# Nanobody substitutions against an insect acylphosphatase

The target is acylphosphatase from Neoptera: MPKECSNAKLVVLEKESPTHSDEQSENTATMASREIIHVEFEVYGKVQGVFFRKNTVDQASKLKLKGWCMNTPSGTVKGAMEGDAASIREMKHWLANVGSKMSRIDKAEFRNEKSISTFTFPNFSVRH

The starting nanobody, numbered sequentially along its chain, is: EVQLVESGGGLVQAGGSLRLSCVASGIIVSRNLMAWYRQPPGNERDWVATIFRGRLYYADSVKGRFTVSRDNAKNTLYLQMNSLEPEDTATYYCNDDDSNIWGQGTLVTVSS

Backbone model:
């Protein structure tokens, strides 16, 4: 198989076949060809005192994401998350639109998105 | 070229039902994070529902009344809307989050 260059293989980046490294066998700590996305976030709105951090931990754990979240003095929730690209997209959507039941999300910002080779965090937890 | 085409909108009385369709080309609906949004007249676009990897997410205002689904063979996203209320009046759009592509929208008007 020829190497994918970004231009010609960008259209086929989202391979349909699960026979490559994105299978469940990837979760056995096989590091070959797996991409981990790191991204940092901040969520604005009524997001403190409404179980937002707890629900963020629960959702991130469901999606097999690692990282952290915390309340800020300015009334936001910030954090970082790491995982496969599809789970990161789903979590971005959740942080921007879903959140905890009692929350009101005004916006979610994402920054410092990059590809990394190994996880930085052992789980997803609330940070102080 | 990614293209999303919504259909199925129209005028319906409160309490009624409609099913919206979004036919996709250039993407595979079952692989992507697919969502419905709506824009009420004179208002901003609001998120309605999302389907991804067998997970379903709904805005609180539509839970229990709306169902998002897909037909992979037809590469089509659906929104089943039941128990419609006048507040559901809006132009409904489907969206592929991965490509950030939107359809043209389909108008739903719920009369009282």
């Amino acid at each position: 198989m020829p190497k994918e260059c970004s231009n010609a293989k960008l259209v086929v980046l989202e391979k349909e076949s699960p026979t490559h490294s994105d299978e469940q066998s990837e979760n056995t700590a096989t590091m070959a060809s797996r991409e981990i996305i790191h991204v940092e976030f901040e969520v604005y709105g009524k997001v403190q005192g409404v179980f937002f951090r707890k629900n963020t931990v629960d959702q991130a754990s469901k999606l097999k994401l690692k990282g952290w979240c915390m309340n800020t003095p300015s009334g936001t929730v910030k954090g970082a998350m790491e995982g496969d690209a599809a789970s990161i997209r789903e979590m971005k959507h959740w942080l921007a639109n879903v959140g905890s039941k009692m929350s009101r999300i005004d916006k979610a910002e994402f920054r410092n998105e990059k590809s990394i080779s190994t996880f930085t965090f052992p789980n997803f937890s609330v940070r102080h | 070229e990614v293209q999303l085409v919504e259909s199925g909108g129209g005028l319906v009385q409160a309490g009624g039902s409609l099913r919206l369709s979004c036919v996709a080309s250039g993407i595979i609906v079952s692989r992507n994070l697919m969502a419905w949004y709506r824009q009420p007249p004179g208002n901003e676009r609001d998120w309605v529902a999302t389907i991804f990897r067998g997970r379903l997410y709904y805005a609180d205002s539509v839970k229990g009344r709306f169902t998002v689904s897909r037909d992979n063979a037809k590469n089509t996203l659906y929104l089943q809307m039941n128990s419609l209320e006048p507040e559901d009046t809006a132009t409904y759009y489907c969206n592929d989050d991965d490509s950030n592509i939107w359809g043209q929208g389909t108008l739903v008007t719920v009369s009282s």

Every structure and binding outcome here is a computer prediction, not a measurement.

## CDR1 and its neighbouring loops

How does L33I affect the predicted binding strength of the starting nanobody? It decreases sharply. In CDR1, L33 rests against target E90 and H93. Isoleucine meets R89 and H93 instead, and the binder shifts. Its framework residue W47 stops packing against H93, while its Y37 and D60 reach target N97 and K101. Branching close to the backbone may fit poorly here. The starting design remains the template, the best design so far, on which the next trial is built.

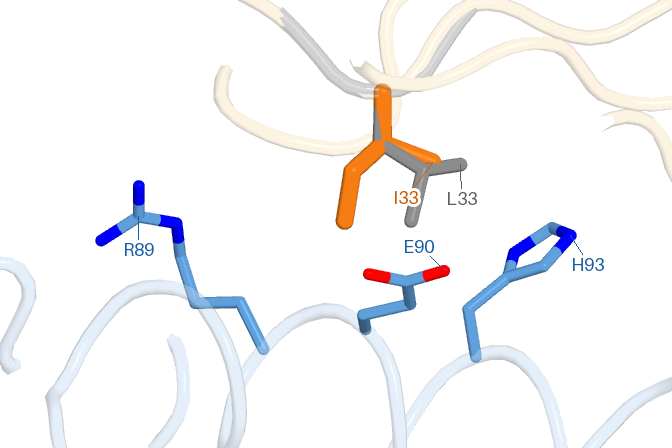
L33I beside target R89, E90 and H93, with the old binder overlaid on the new pose, the old side chain gray, the new one orange and target residues blue. In every panel, a dashed line is a polar contact in that particular model; only those that persist from model to model count as bonds in the text.

In the model, does I28T/R31S/F52Y/D97W tighten or loosen the complex? It tightens the modelled complex. In CDR2, Y52 keeps the phenylalanine's packing against target A86 and E90, and adds packing and a hydrogen bond with R89. In CDR3, position 97 trades a salt bridge to R89 for tryptophan packing against target H93, A96 and N97. The pose shifts, and binder R53 gains a hydrogen bond to S87 and a salt bridge to E90. CDR1 positions 28 and 31 make no lasting contact before or after. No single substitution can take the credit, and all four enter the template.

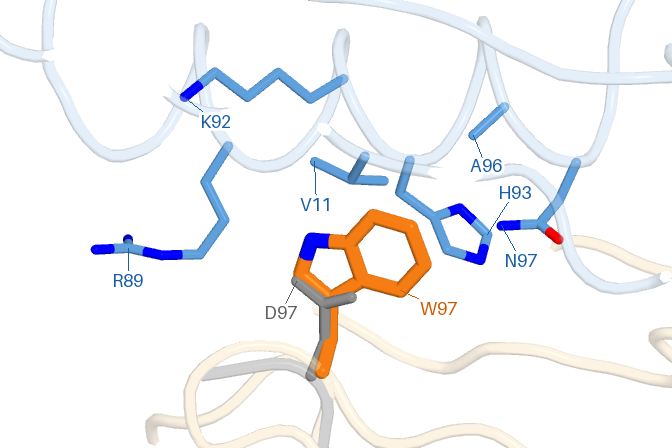
D97W among target R89, H93, A96 and N97, with the old binder overlaid on the new pose.

## The CDR2 arginines

What is the verdict on R55K? Strongly unfavourable, with much weaker predicted binding. R55 lies against target K62 and L63 and forms a salt bridge with E90. Lysine keeps the bridge but packs against E90 instead. Binder R53 also loses its bonds to S87 and E90, although W97 picks up target K92. Positive charge alone seems insufficient, and arginine's longer reach and flat tip may help organize this patch. The template keeps R55.

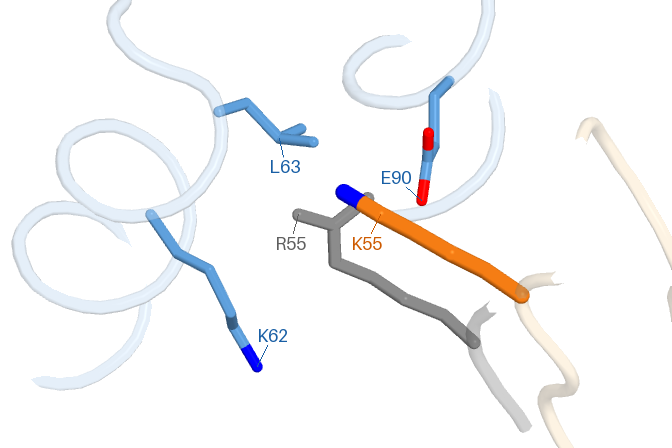
R55K near target K62, L63 and E90.

What does R53L do to predicted binding strength? It decreases. R53 packs against target A86, hydrogen-bonds to S87 and pairs with the charge of E90. Leucine can form neither polar interaction and only grazes A86. New packing between binder R55 and E90 apparently does not compensate, and the template is unchanged.

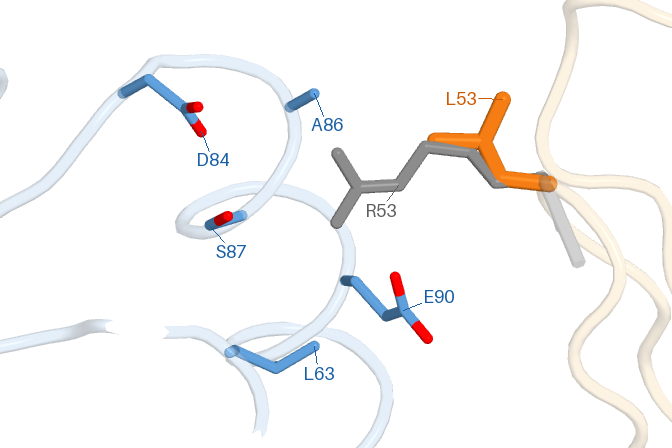
R53L near target A86, S87 and E90.

Does R53Q tighten or loosen the modelled complex? It loosens it. Glutamine can donate hydrogen bonds, but it is shorter than arginine and uncharged, and it merely brushes target A86 and E90. Binder R55 again settles against E90, while Y52 loses its packing on R89. Together with leucine, this suggests that the site rewards a long, positive side chain. R53 stays.

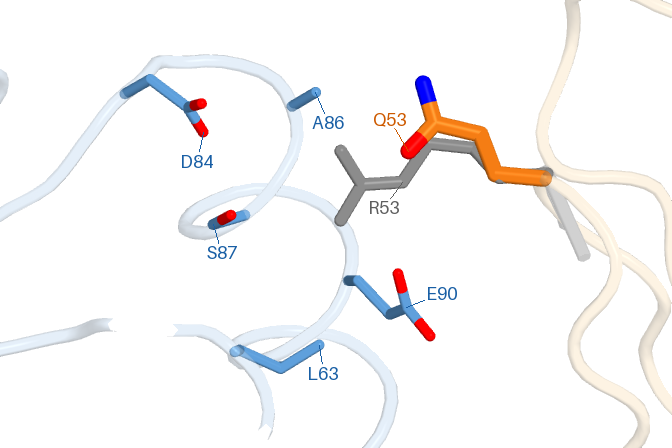
R53Q near target A86, S87 and E90.

## Binder positions 57 and 33

How does Y57E fare? Very unfavourably, with a large drop in predicted binding. In CDR2, Y57 hydrogen-bonds to target Q59 and E90 and lays its ring against E90, W94 and V98. With glutamate, the model finds no reliable binding arrangement. Removing the ring and placing a negative charge near E90 could each contribute. The template retains tyrosine.

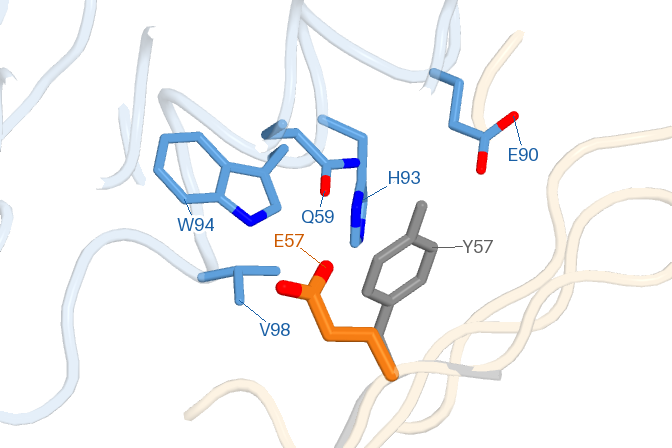
Y57E overlaid on the earlier pose, near target Q59, E90, W94 and V98.

What is the impact of L33A on predicted binding strength? It falls steeply. In the template, L33 sits against target R89 and H93, whereas the alanine variant cannot be placed with confidence. A methyl group is probably too small to fill that space, and leucine is kept.

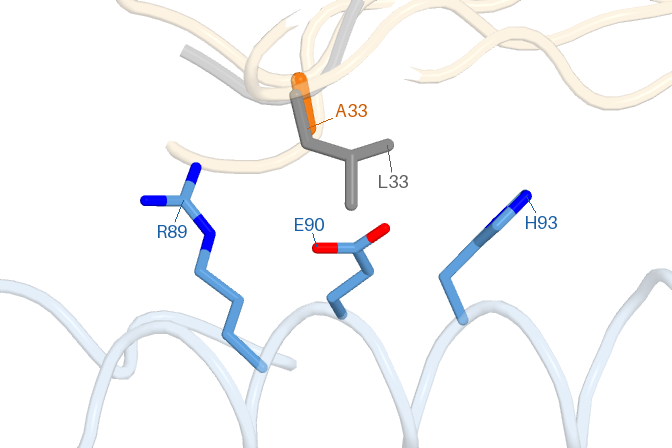
L33A beside target R89, E90 and H93.

## Across the CDRs

In the model, does T28I/Y52F/W97Y/S99N tighten or loosen the complex? The predicted complex loosens. F52 still touches target A86 and E90 but loses R89, having no hydroxyl to bond with it. Y97 packs against R89, giving up the tryptophan's contacts with target H93, A96 and N97. As the pose shifts, binder L33 leaves R89 and R53 loses its salt bridge to E90, while R55 gains packing there. Positions 28 and 99 still have no steady partner. The loss cannot be assigned to one substitution, and none is kept.

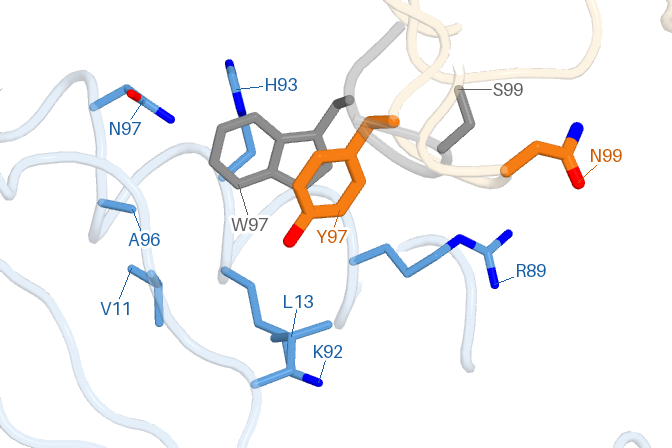
W97Y and S99N, with target R89, H93, A96 and N97.

What is the verdict on L33I/Y52L/R55V/Y57V? Strongly unfavourable: predicted binding is far weaker, and no dependable pose emerges. The three CDR2 substitutions remove groups that bond to target Q59, R89 and E90, and L33I has already fared badly alone in the starting design. Aliphatic side chains seem poor replacements on this partly charged surface. The template stands.

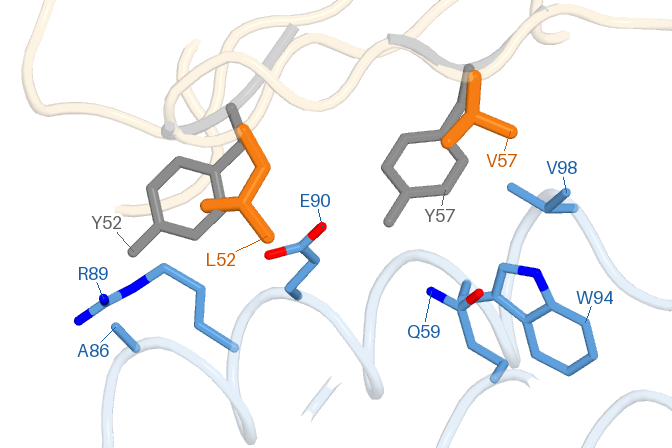
Y57V and Y52L overlaid on the earlier pose, near target Q59, R89, E90 and W94.

How does Y52F/N95W/D98T/N100D change predicted binding strength? It decreases greatly, leaving no trustworthy pose. Y52F removes the hydroxyl that bonds to target R89, and D98T removes the CDR3 charge that pairs with the same arginine. Binder N95 and N100 have no steady target contact in the template, though replacing them could disturb the loop. Losing the hold on R89 is a plausible but untested cause, and the set is dropped.

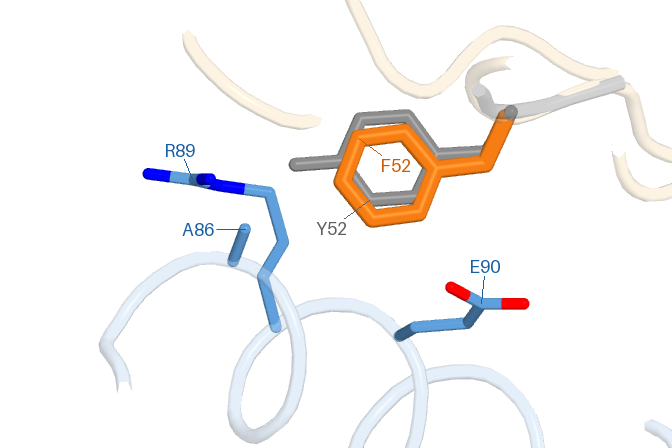
Y52F overlaid on the earlier pose, beside target A86, R89 and E90.

Does L33E/R53T/Y57K/D98E tighten or loosen the modelled complex? It loosens it severely, and the binder's placement becomes uncertain. Charged residues replace the leucine against target R89 and H93 and the tyrosine against W94 and V98. Threonine cannot reproduce R53's salt bridge to E90, while D98E keeps its charge but lengthens the side chain. These effects cannot be separated, and the template is unchanged.

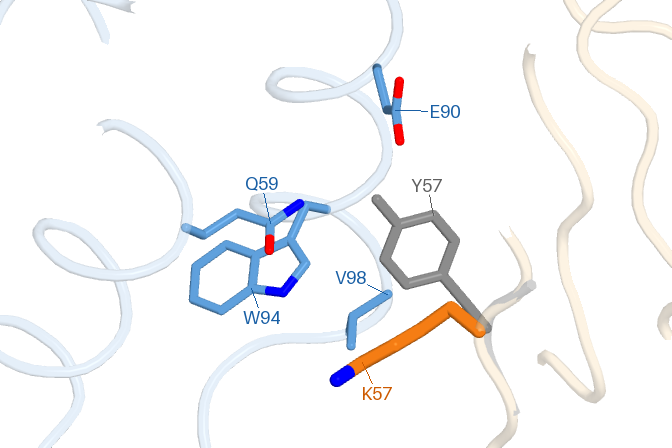
Y57K overlaid on the earlier pose, near target Q59, E90, W94 and V98.

## The aromatic contacts and CDR1

How does W97F fare? Favourably: predicted binding improves. W97 lies against target H93, A96 and N97, whereas phenylalanine packs against L10, on a strand, and R89. Binder Y57 also gains packing on H93. The smaller, nonpolar ring may suit the surface formed by L10 and the hydrocarbon stem of R89. F97 joins the template.

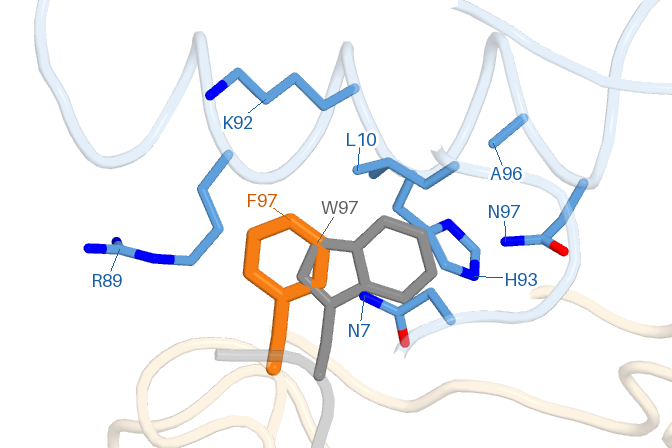
W97F among target L10, R89, H93, A96 and N97.

What does Y57M do to predicted binding strength? It decreases sharply. Methionine retains contact with target V98 but loses the tyrosine's packing on E90, H93 and W94 and its hydrogen bonds to Q59 and E90. Binder R53 also lets go of S87 and E90, though R55 gains packing on E90. A flexible hydrophobic chain appears unable to stand in for tyrosine, which stays.

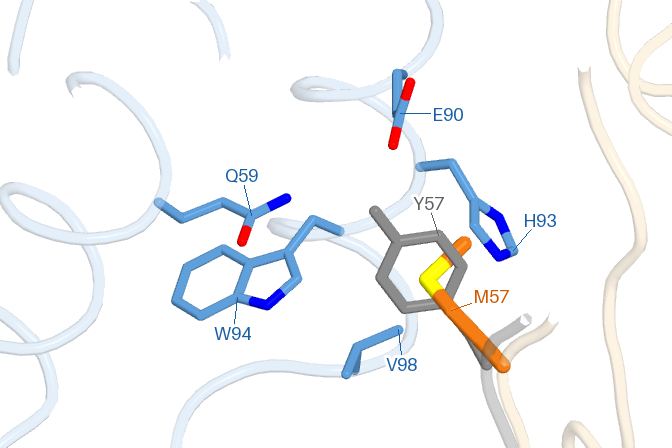
Y57M among target Q59, E90, H93, W94 and V98.

In the model, does Y57F tighten or loosen the complex? It loosens the predicted complex greatly, with no convincing pose. Phenylalanine keeps the ring and lacks only the hydroxyl. This suggests that the hydrogen bonds to target Q59 and E90 are central, consistent with the results for glutamate and methionine. The template keeps Y57.

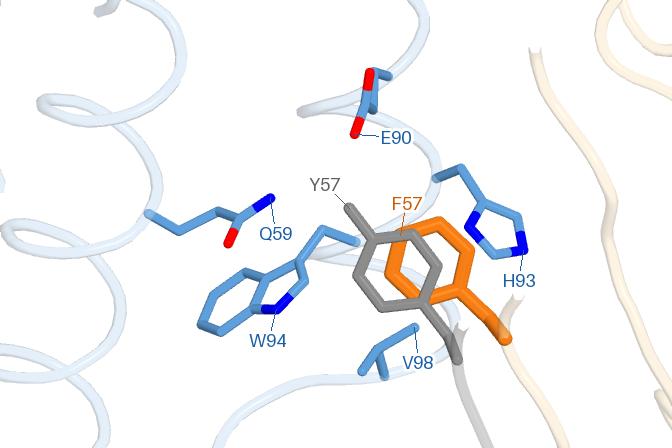
Y57F among target Q59, E90, H93, W94 and V98.

What is the verdict on Y52N/Y57R/F97T/D98W? Strongly unfavourable, with much weaker predicted binding and no reliable placement. The set removes the rings that meet target A86 and R89 (Y52), H93 and W94 (Y57), and L10 (F97), along with D98's salt bridge to R89. Losing Y57 might be enough, judging from its single substitutions. None is carried forward.

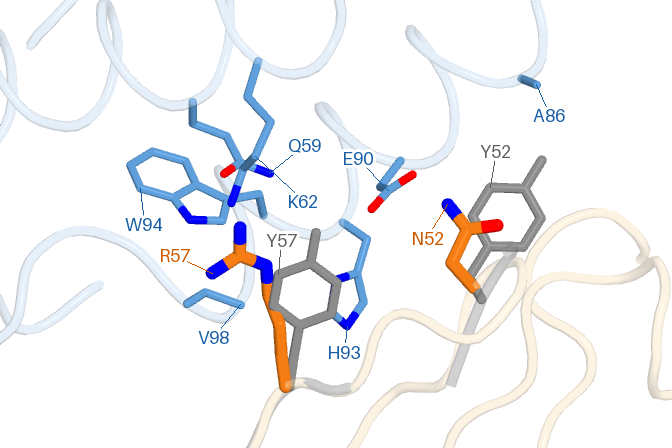
Y57R and Y52N overlaid on the earlier pose, near target Q59, A86, E90 and W94.

How does L33V affect predicted binding strength? It falls steeply. Valine touches target R89 and H93 just as leucine does, so its contacts alone do not explain the loss. The pose shifts, binder F97 leaves R89 and gains target A96, and binder Y37 bonds to target N97, as it did with L33I. Valine and isoleucine both branch near the backbone, which may displace the binder. L33 stays.

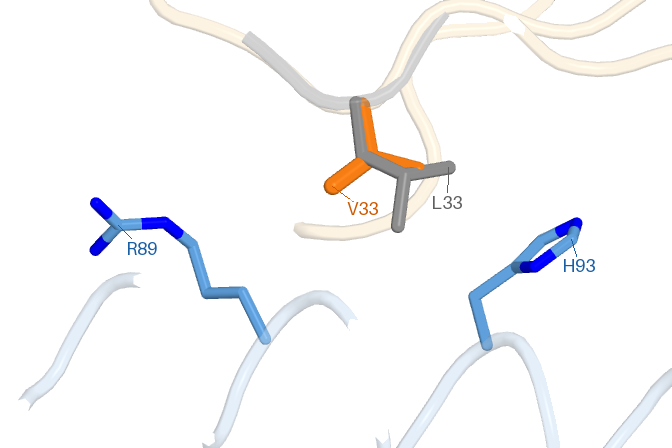
L33V beside target R89 and H93, with the old binder overlaid on the new pose.

## What the target wants from a binder

The best design carries I28T/R31S/F52Y/D97F relative to the start. It has a confidently modelled interface and better predicted binding.

Its sequence is: EVQLVESGGGLVQAGGSLRLSCVASGITVSSNLMAWYRQPPGNERDWVATIYRGRLYYADSVKGRFTVSRDNAKNTLYLQMNSLEPEDTATYYCNDFDSNIWGQGTLVTVSS

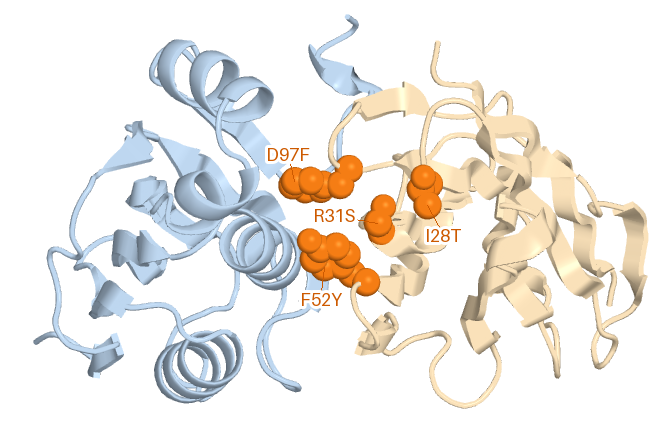
The whole final complex, with the target pale blue, the binder pale orange and side chains that differ from the start as orange spheres.

The predictions favour a binder that grips the target helix bearing R89, E90 and H93. Around E90, they favour tyrosine at binder position 57, supplying both a ring and a hydroxyl, and arginines at 53 and 55. Around R89, they favour leucine at 33 and phenylalanine over tryptophan at 97, where it also reaches target L10. Binder Y52 and D98 give R89 a hydrogen bond and a salt bridge, although neither position is tested alone.

The framework contributes too. Binder W47 and nearby CDR2 residue T50 hydrogen-bond to target H93, while binder R45 and W102 meet the target around C5. No trial varies these residues.

The predictions argue against shrinking position 33 or branching it near the backbone, removing the charge at 53, exchanging R55 for lysine, and replacing Y57, even with phenylalanine.